# Reshaping an antibody Fv against a Bacillales group-specific protein

The target, a group-specific protein from Bacillales (possibly one domain of it): MKVESEKALRVKSLSQDILEHLMEDSTSYNHEDLKHVIEMLSRSVSDLATLYTDRECDHETALKGTISKMRISYNVLQYKETSKLVRKQDKYHPQP

The starting antibody Fv: VH: QVQLVQSGAEVKKPGSSVKVSCKASGGTFSRYAISWVRQAPGQGLEWMGRIYLKRDTLNYAQKFQGRVTITADKSTSTAYMELSSLRSEDTAVYYCARSLTNEALGVYAMGYWGQGTLVTVSS VL: DIQMTQSPSSVSASVGDRVTITCRASQGIDDELAWYQQTPGKAPKLLIYAANKLQSGVPSRFSGSGSGTDFTLTISSLQPEDFATYYCQQADSSPFTFGPGTKVDIK

The two are predicted to dock like this:
Amino acid sequence: MKVESEKALRVKSLSQDILEHLMEDSTSYNHEDLKHVIEMLSRSVSDLATLYTDRECDHETALKGTISKMRISYNVLQYKETSKLVRKQDKYHPQP
Amino acid sequence: QVQLVQSGAEVKKPGSSVKVSCKASGGTFSRYAISWVRQAPGQGLEWMGRIYLKRDTLNYAQKFQGRVTITADKSTSTAYMELSSLRSEDTAVYYCARSLTNEALGVYAMGYWGQGTLVTVSS
Amino acid sequence: DIQMTQSPSSVSASVGDRVTITCRASQGIDDELAWYQQTPGKAPKLLIYAANKLQSGVPSRFSGSGSGTDFTLTISSLQPEDFATYYCQQADSSPFTFGPGTKVDIK
Repeated sequence: MKVESEKALRVKSLSQDILEHLMEDSTSYNHEDLKHVIEMLSRSVSDLATLYTDRECDHETALKGTISKMRISYNVLQYKETSKLVRKQDKYHPQP
Repeated sequence: QVQLVQSGAEVKKPGSSVKVSCKASGGTFSRYAISWVRQAPGQGLEWMGRIYLKRDTLNYAQKFQGRVTITADKSTSTAYMELSSLRSEDTAVYYCARSLTNEALGVYAMGYWGQGTLVTVSS
Repeated sequence: DIQMTQSPSSVSASVGDRVTITCRASQGIDDELAWYQQTPGKAPKLLIYAANKLQSGVPSRFSGSGSGTDFTLTISSLQPEDFATYYCQQADSSPFTFGPGTKVDIK
């Protein structure tokens, strides 16, 4: 119960962080990145619906999967700032 | 340029309380988590709890539940940890630490640390 | 609570050596693992977050790997300033527990 409640609260917090970032951010994202974010968030909604409709599912595992997908989404949206810092290192080279 | 400056060392008697302050500068205080970690002499690190300032949520390690109170004053960019009913085994260096900004990058990893505050509990 | 263990508890090594430290979680934590370095009398310093991501300003000789329950910190070529104690910490579930530490000493 407590563990599931903690991870559910983390999902809620992460969704709020994503939304606040999008509402504050004026930067342009490429379409592939946005498609990836939409995919991850759509899969997250499916996971949460499954928690509601399938009471025998492993809530801990499902919530961890949801968190993972939302973290991917958040990372893509933050990538603009990180990409500016990392862009000259080239994404294909094993540089320090 | 994130910097966390903690209040000075304290000597306390058993049964009393201590309140350690942690003033943050060089960033947006209200968007981060502040965690408290202690280290007894010659021992490892022990996580005590945190306040997530962005959401005003608190988590305490169960070991300290009921004895620890973590608060923050956003207007002064200062977090506080108060530990009550002190015992000799509470003698330790108490650290505050601020989280990284990105959830996908491990938002609860402690990227910036205060200098530590020695609290000595002796009879 | 998630218990974290580290191996070895200490290691003696020379400048230039490759040092490998392992960390194990009592249950799956995905990639939510951080590594810290602490020299005596100083606050810990974040080295690695999210299992394998290098913190800004940390030399590239430090690297992290692993997921799930088993994690590794590697120092590819030990330098004089790397003699310290290294801690892992899980960030999956509160309490966000630390491992007991691995001391890296000069041989």

The site is helical and includes acidic residues (Glu6, Asp17, Glu20), basic ones (Lys7, Arg10, Lys64, Arg71) and hydrophobic ones (Leu9, Leu14, Ile67, Tyr74). Antibody residues are marked HC (heavy chain) or LC (light chain) and numbered sequentially along each; unmarked residues are the target's.

All structures and changes in binding here are predicted, not measured. Each variant is compared with the parent sequence, the best design up to that point.

## 1. HC Gly106Asp

HC Gly106, in CDR-H3, only grazes Arg71. What does an acid do here?

Result: The variant ranks higher and becomes the parent sequence. HC Asp106 forms a salt bridge with Arg71, and the pose shifts, adding contacts with Glu6, Arg10 and Asn75. Charge pairing probably drives the gain.

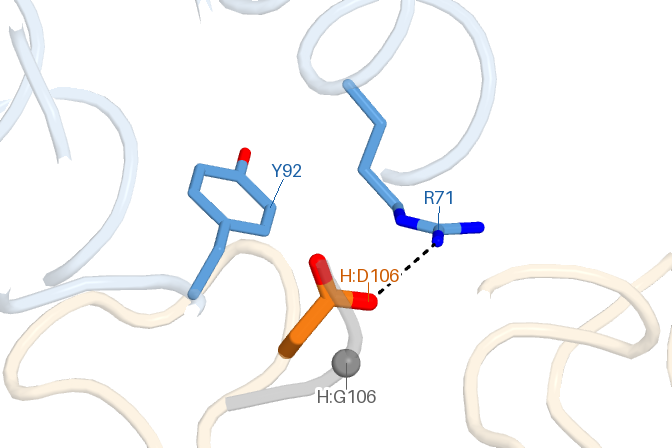
HC Gly106Asp beside Arg71 and Tyr92, with the old residue gray, the new one orange and target residues blue. Each close-up shows one of several predicted models, with close polar atoms joined by dashes; the text goes by what most predictions agree on, which may be fewer bonds.

## 2. HC Leu100Tyr + LC Lys53Arg

HC Leu100 brushes His93, and LC Lys53 brushes Asn75. How do larger side chains fare?

Result: The variant ranks far lower. The complex cannot be modelled reliably, and such faint original contacts do not explain why.

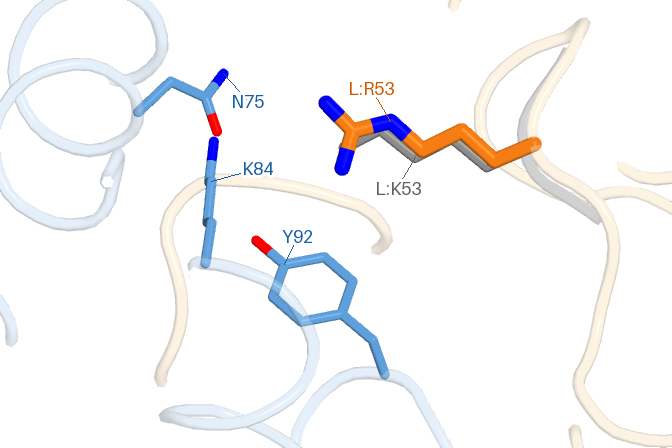
LC Lys53Arg with Asn75, Lys84 and Tyr92.

## 3. HC Arg55His + LC Glu32Trp

HC Arg55, in CDR-H2, hydrogen-bonds to Gln16 and pairs with Asp17 and Glu20. LC Glu32, in CDR-L1, pairs with Arg10 and Arg71. What happens when rings replace both charges?

Result: Predicted affinity increases, and this variant becomes the parent sequence. HC His55 lies against Ser13 and Gln16 and hydrogen-bonds to Gln16 and Asp17, while LC Trp32 rests on Ile67 and Arg71. The pose shifts, and HC Arg31 pairs with Glu20. Added packing may outweigh the lost salt bridges, though neither replacement is tested alone.

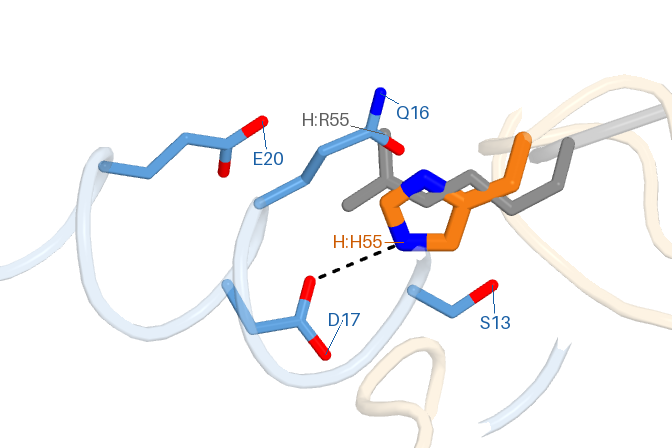
HC Arg55His with Ser13, Gln16, Asp17 and Glu20.

## 4. HC His55Thr + LC Ile29Lys

HC His55 engages Ser13, Gln16 and Asp17, whereas LC Ile29 hardly reaches Lys64. How do threonine and lysine compare?

Result: The modelled interaction gets much weaker. HC Thr55 touches only Ser13, and LC Gly28 and LC Asp30 lose their bonds to Lys64. The shorter side chain, a disturbed CDR-L1, or both could be responsible.

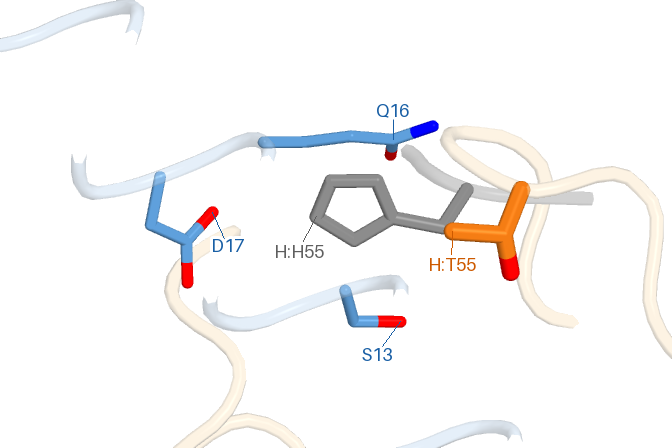
HC His55Thr with Ser13, Gln16 and Asp17.

## 5. HC Asn59Asp

HC Asn59 sits against Glu6. Does a negative charge matter here?

Result: The ranking is about level, so the parent sequence stays. HC Asp59 keeps the contact, and the like charges seem to cost little.

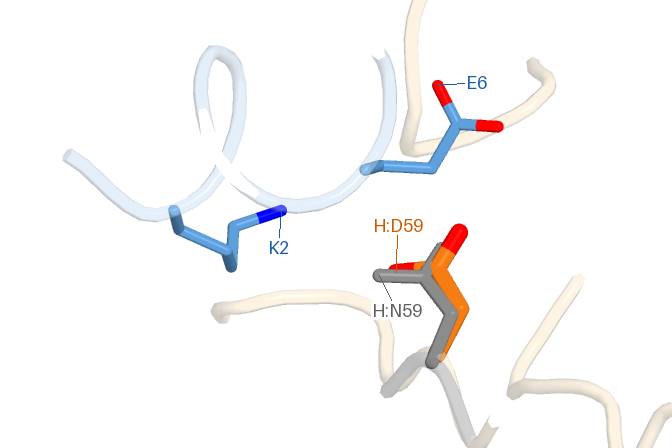
HC Asn59Asp with Lys2 and Glu6.

## 6. LC Ser94Asn

LC Ser94, in CDR-L3, also touches Glu6. What does an amide change?

Result: Predicted affinity hardly moves, and the replacement is not kept. LC Asn94 makes the same contact in a shifted pose, suggesting a tolerant position.

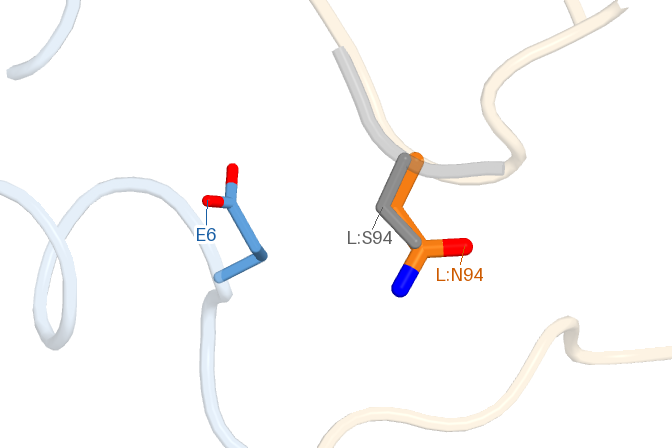
LC Ser94Asn beside Glu6.

## 7. HC His55Arg + LC Ser94Thr

HC His55 hydrogen-bonds to Gln16 and Asp17, and LC Ser94 meets Glu6. What follows from restoring arginine and adding threonine?

Result: The two designs are comparable by the score, and the parent sequence remains. HC Arg55 regains its bridges to Asp17 and Glu20 while HC Arg31 loses Glu20, possibly an even trade. LC Thr94 still touches Glu6.

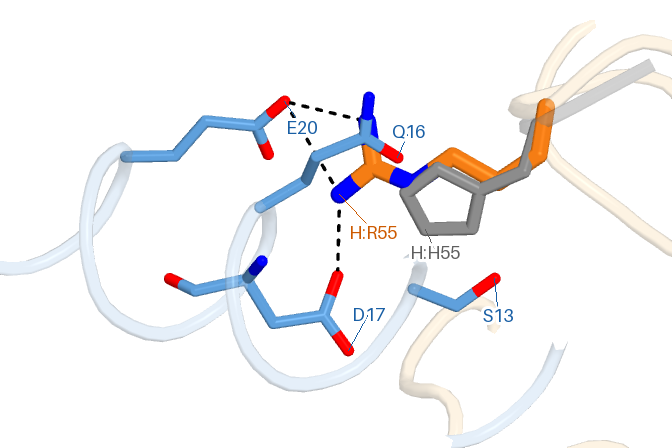
HC His55Arg with Ser13, Gln16, Asp17 and Glu20.

## 8. HC Tyr52Pro + HC Thr57Lys

HC Tyr52 skims Ser13 and Asp17, and HC Thr57 leans on Leu9. How does CDR-H2 respond to proline and lysine?

Result: The variant is far inferior by the score, with no dependable binding geometry. Proline may distort the loop, or lysine may suit hydrophobic Leu9 poorly.

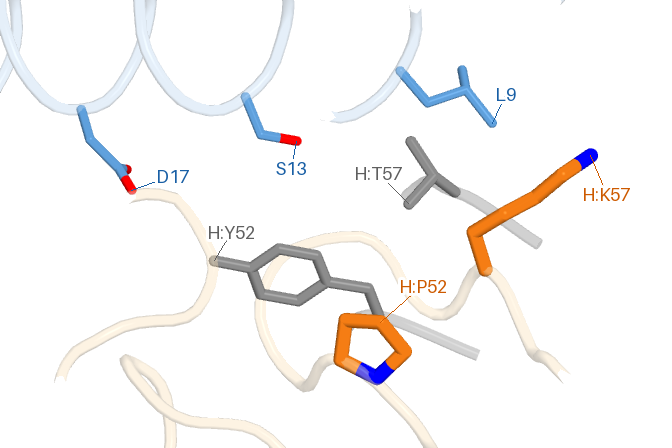
HC Tyr52Pro and HC Thr57Lys with Leu9, Ser13 and Asp17.

## 9. HC Ala104Asp

HC Ala104 nestles against Ser13 and Leu14, its backbone hydrogen-bonded to Asp17. What does an acid do at this CDR-H3 position?

Result: Predicted affinity decreases sharply, and the model finds no convincing placement. A carboxylate here would probably be crowded against Leu14 and repelled by Asp17.

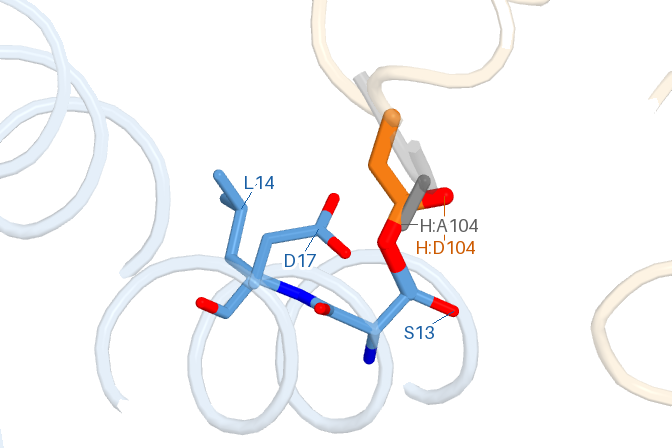
HC Ala104Asp with Ser13, Leu14 and Asp17.

## 10. LC Asp92Asn

LC Asp92 forms salt bridges with Lys7 and Lys64, and backbone hydrogen bonds with Lys7 and Arg10. How does its neutral counterpart perform?

Result: The modelled interaction gets weaker. LC Asn92 retains only the backbone bond to Lys7. Since the two side chains are similar in size, the lost charge is the likely cause.

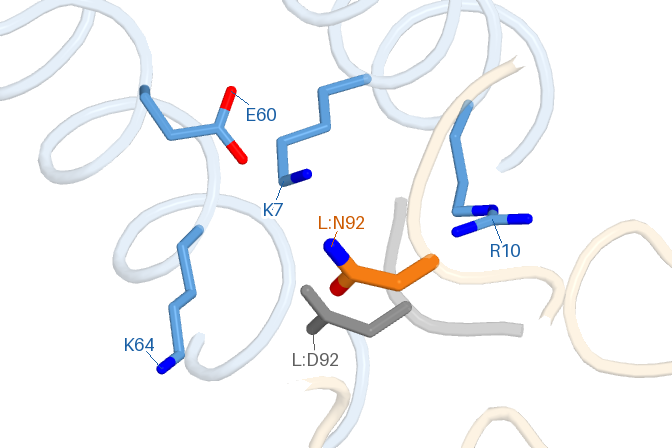
LC Asp92Asn with Lys7, Arg10, Glu60 and Lys64.

## 11. HC Lys54Asn + LC Trp32Gln

HC Lys54 pairs with Asp17 and Glu20, and LC Trp32 covers Ile67 and Arg71. What happens with amides at both?

Result: This variant ranks far lower and yields no trustworthy complex. It removes both a charge partner and an aromatic surface, and either loss could matter.

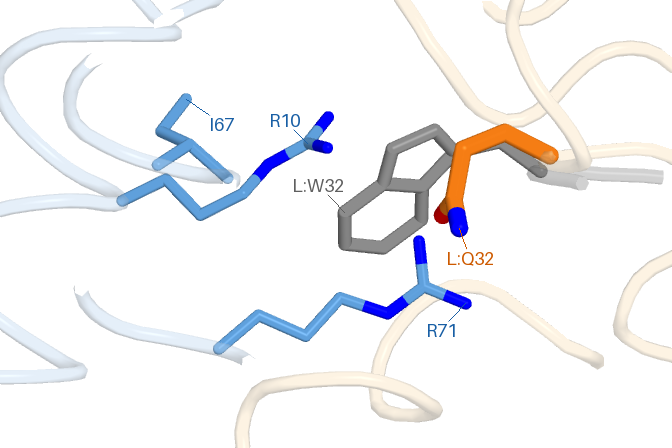
LC Trp32Gln with Arg10, Ile67 and Arg71.

## 12. HC Tyr52Trp

HC Tyr52 makes only glancing contact with Ser13 and Asp17. What does a larger ring do?

Result: Predicted affinity is essentially unchanged, so tyrosine stays. HC Trp52 settles against Leu9 and Ser13, but the pose shifts and HC His55 loses its hydrogen bond to Asp17. Gains and losses appear to cancel.

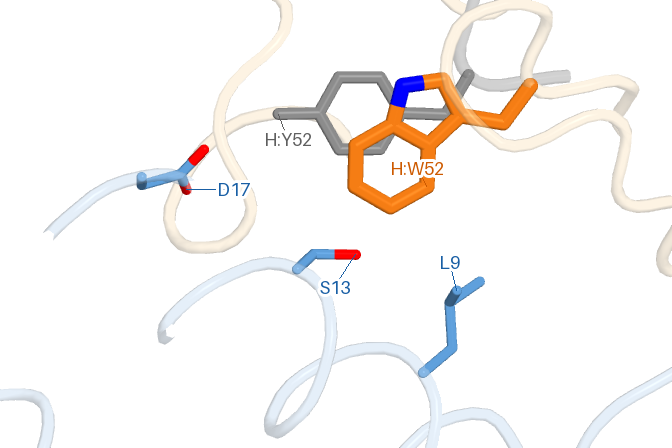
HC Tyr52Trp with Leu9, Ser13 and Asp17.

## 13. LC Gly28Asn

The backbone of LC Gly28 hydrogen-bonds to Lys64. Does adding a side chain matter?

Result: The variant ranks about the same and is not adopted. LC Asn28 keeps the bond, presumably because it needs only backbone atoms.

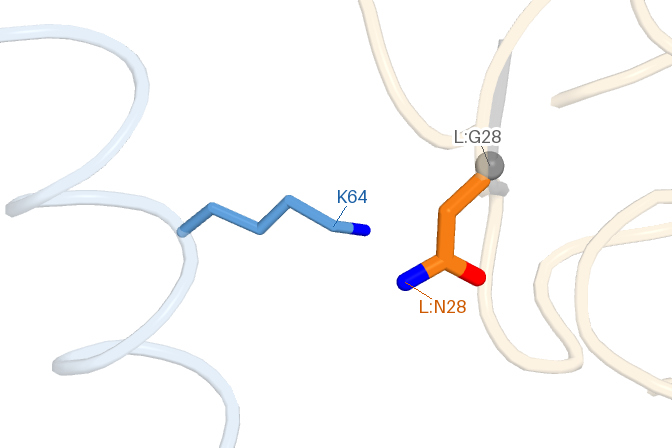
LC Gly28Asn beside Lys64.

## 14. HC Leu105Gly + LC Trp32Glu

HC Leu105 lies against Arg71 and Tyr74, and LC Trp32 against Ile67 and Arg71. How do glycine and the original glutamate compare?

Result: Predicted affinity decreases greatly, and the placement becomes uncertain. Stripping both hydrophobic side chains from around Arg71 is a plausible cause, though their separate effects are unknown.

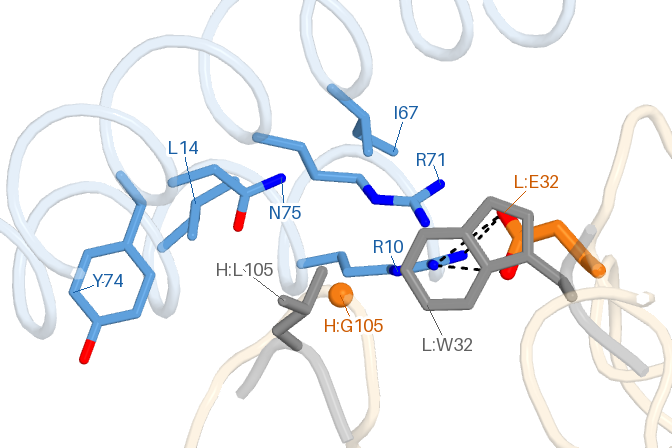
HC Leu105Gly and LC Trp32Glu with Arg10, Leu14, Ile67, Arg71, Tyr74 and Asn75.

## 15. HC Arg31Lys + HC His55Arg

HC Arg31, in CDR-H1, pairs with Glu20, while HC His55 bonds to Gln16 and Asp17. What does rearranging the basic groups do?

Result: The modelled interaction is about as strong, and the parent sequence is retained. HC Lys31 makes no lasting contact, but HC Arg55 bridges Asp17 and Glu20, perhaps compensating.

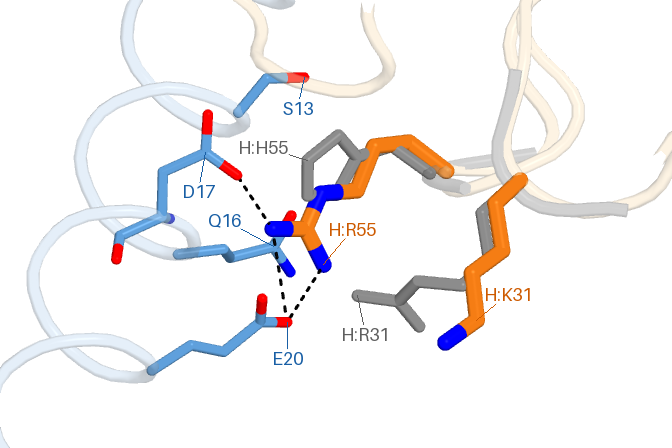
HC Arg31Lys and HC His55Arg with Ser13, Gln16, Asp17 and Glu20.

## 16. HC Arg50Ile

HC Arg50, in CDR-H2, forms a salt bridge with Glu6. How does a hydrophobic residue fare?

Result: The variant is inferior by the score. HC Ile50 has no stable target contact, and LC Trp32 loses its hold on Ile67 and Arg71. The salt bridge probably helps position the whole Fv.

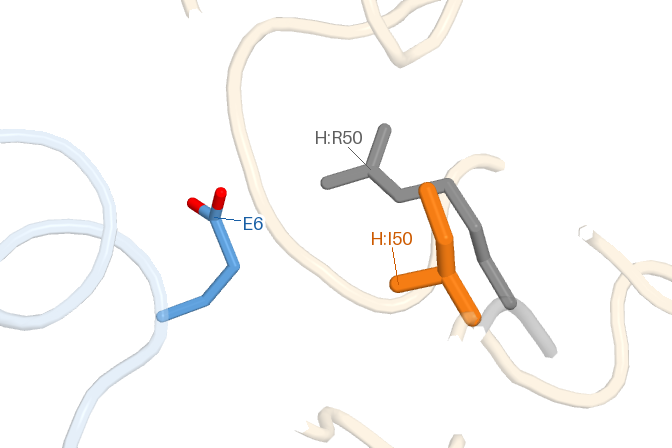
HC Arg50Ile beside Glu6.

## What the target asks of a binder

The best design carries HC Gly106Asp, HC Arg55His and LC Glu32Trp. It ranks far higher than the start, with a moderately confident predicted interface.

Its sequence: VH: QVQLVQSGAEVKKPGSSVKVSCKASGGTFSRYAISWVRQAPGQGLEWMGRIYLKHDTLNYAQKFQGRVTITADKSTSTAYMELSSLRSEDTAVYYCARSLTNEALDVYAMGYWGQGTLVTVSS VL: DIQMTQSPSSVSASVGDRVTITCRASQGIDDWLAWYQQTPGKAPKLLIYAANKLQSGVPSRFSGSGSGTDFTLTISSLQPEDFATYYCQQADSSPFTFGPGTKVDIK

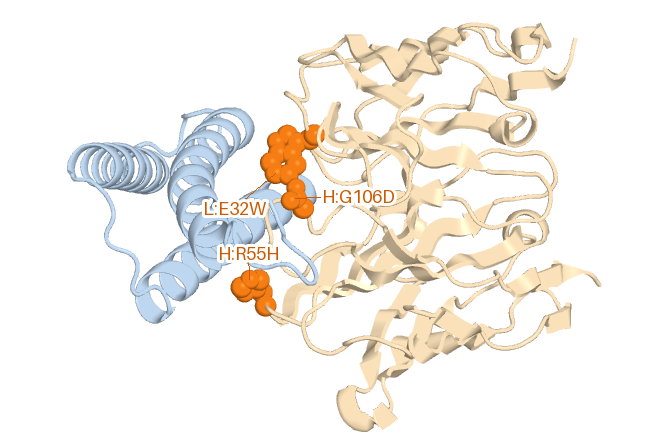
The whole final complex, with the target pale blue, the binder pale orange and the changed side chains as orange spheres.

The predictions favor matched charges, most clearly HC Arg50 facing Glu6 and LC Asp92 facing Lys7 and Lys64. They also favor HC Asp106, although its bridge to Arg71 is not among the final design's contacts. HC Ala104 appears best kept small and uncharged against Leu14.

Evidence from paired replacements is less certain. It supports HC Lys54 opposite Asp17 and Glu20, histidine or arginine at HC 55, and the hydrophobic bulk of LC Trp32 and HC Leu105 around Ile67, Arg71 and Tyr74.

HC 59, LC 28 and LC 94 accept the small polar replacements tried, and HC 52 accepts tryptophan. The predictions argue against an acid at HC 104, removing the charge at HC 50 or LC 92, and stripping away the packing around Arg71.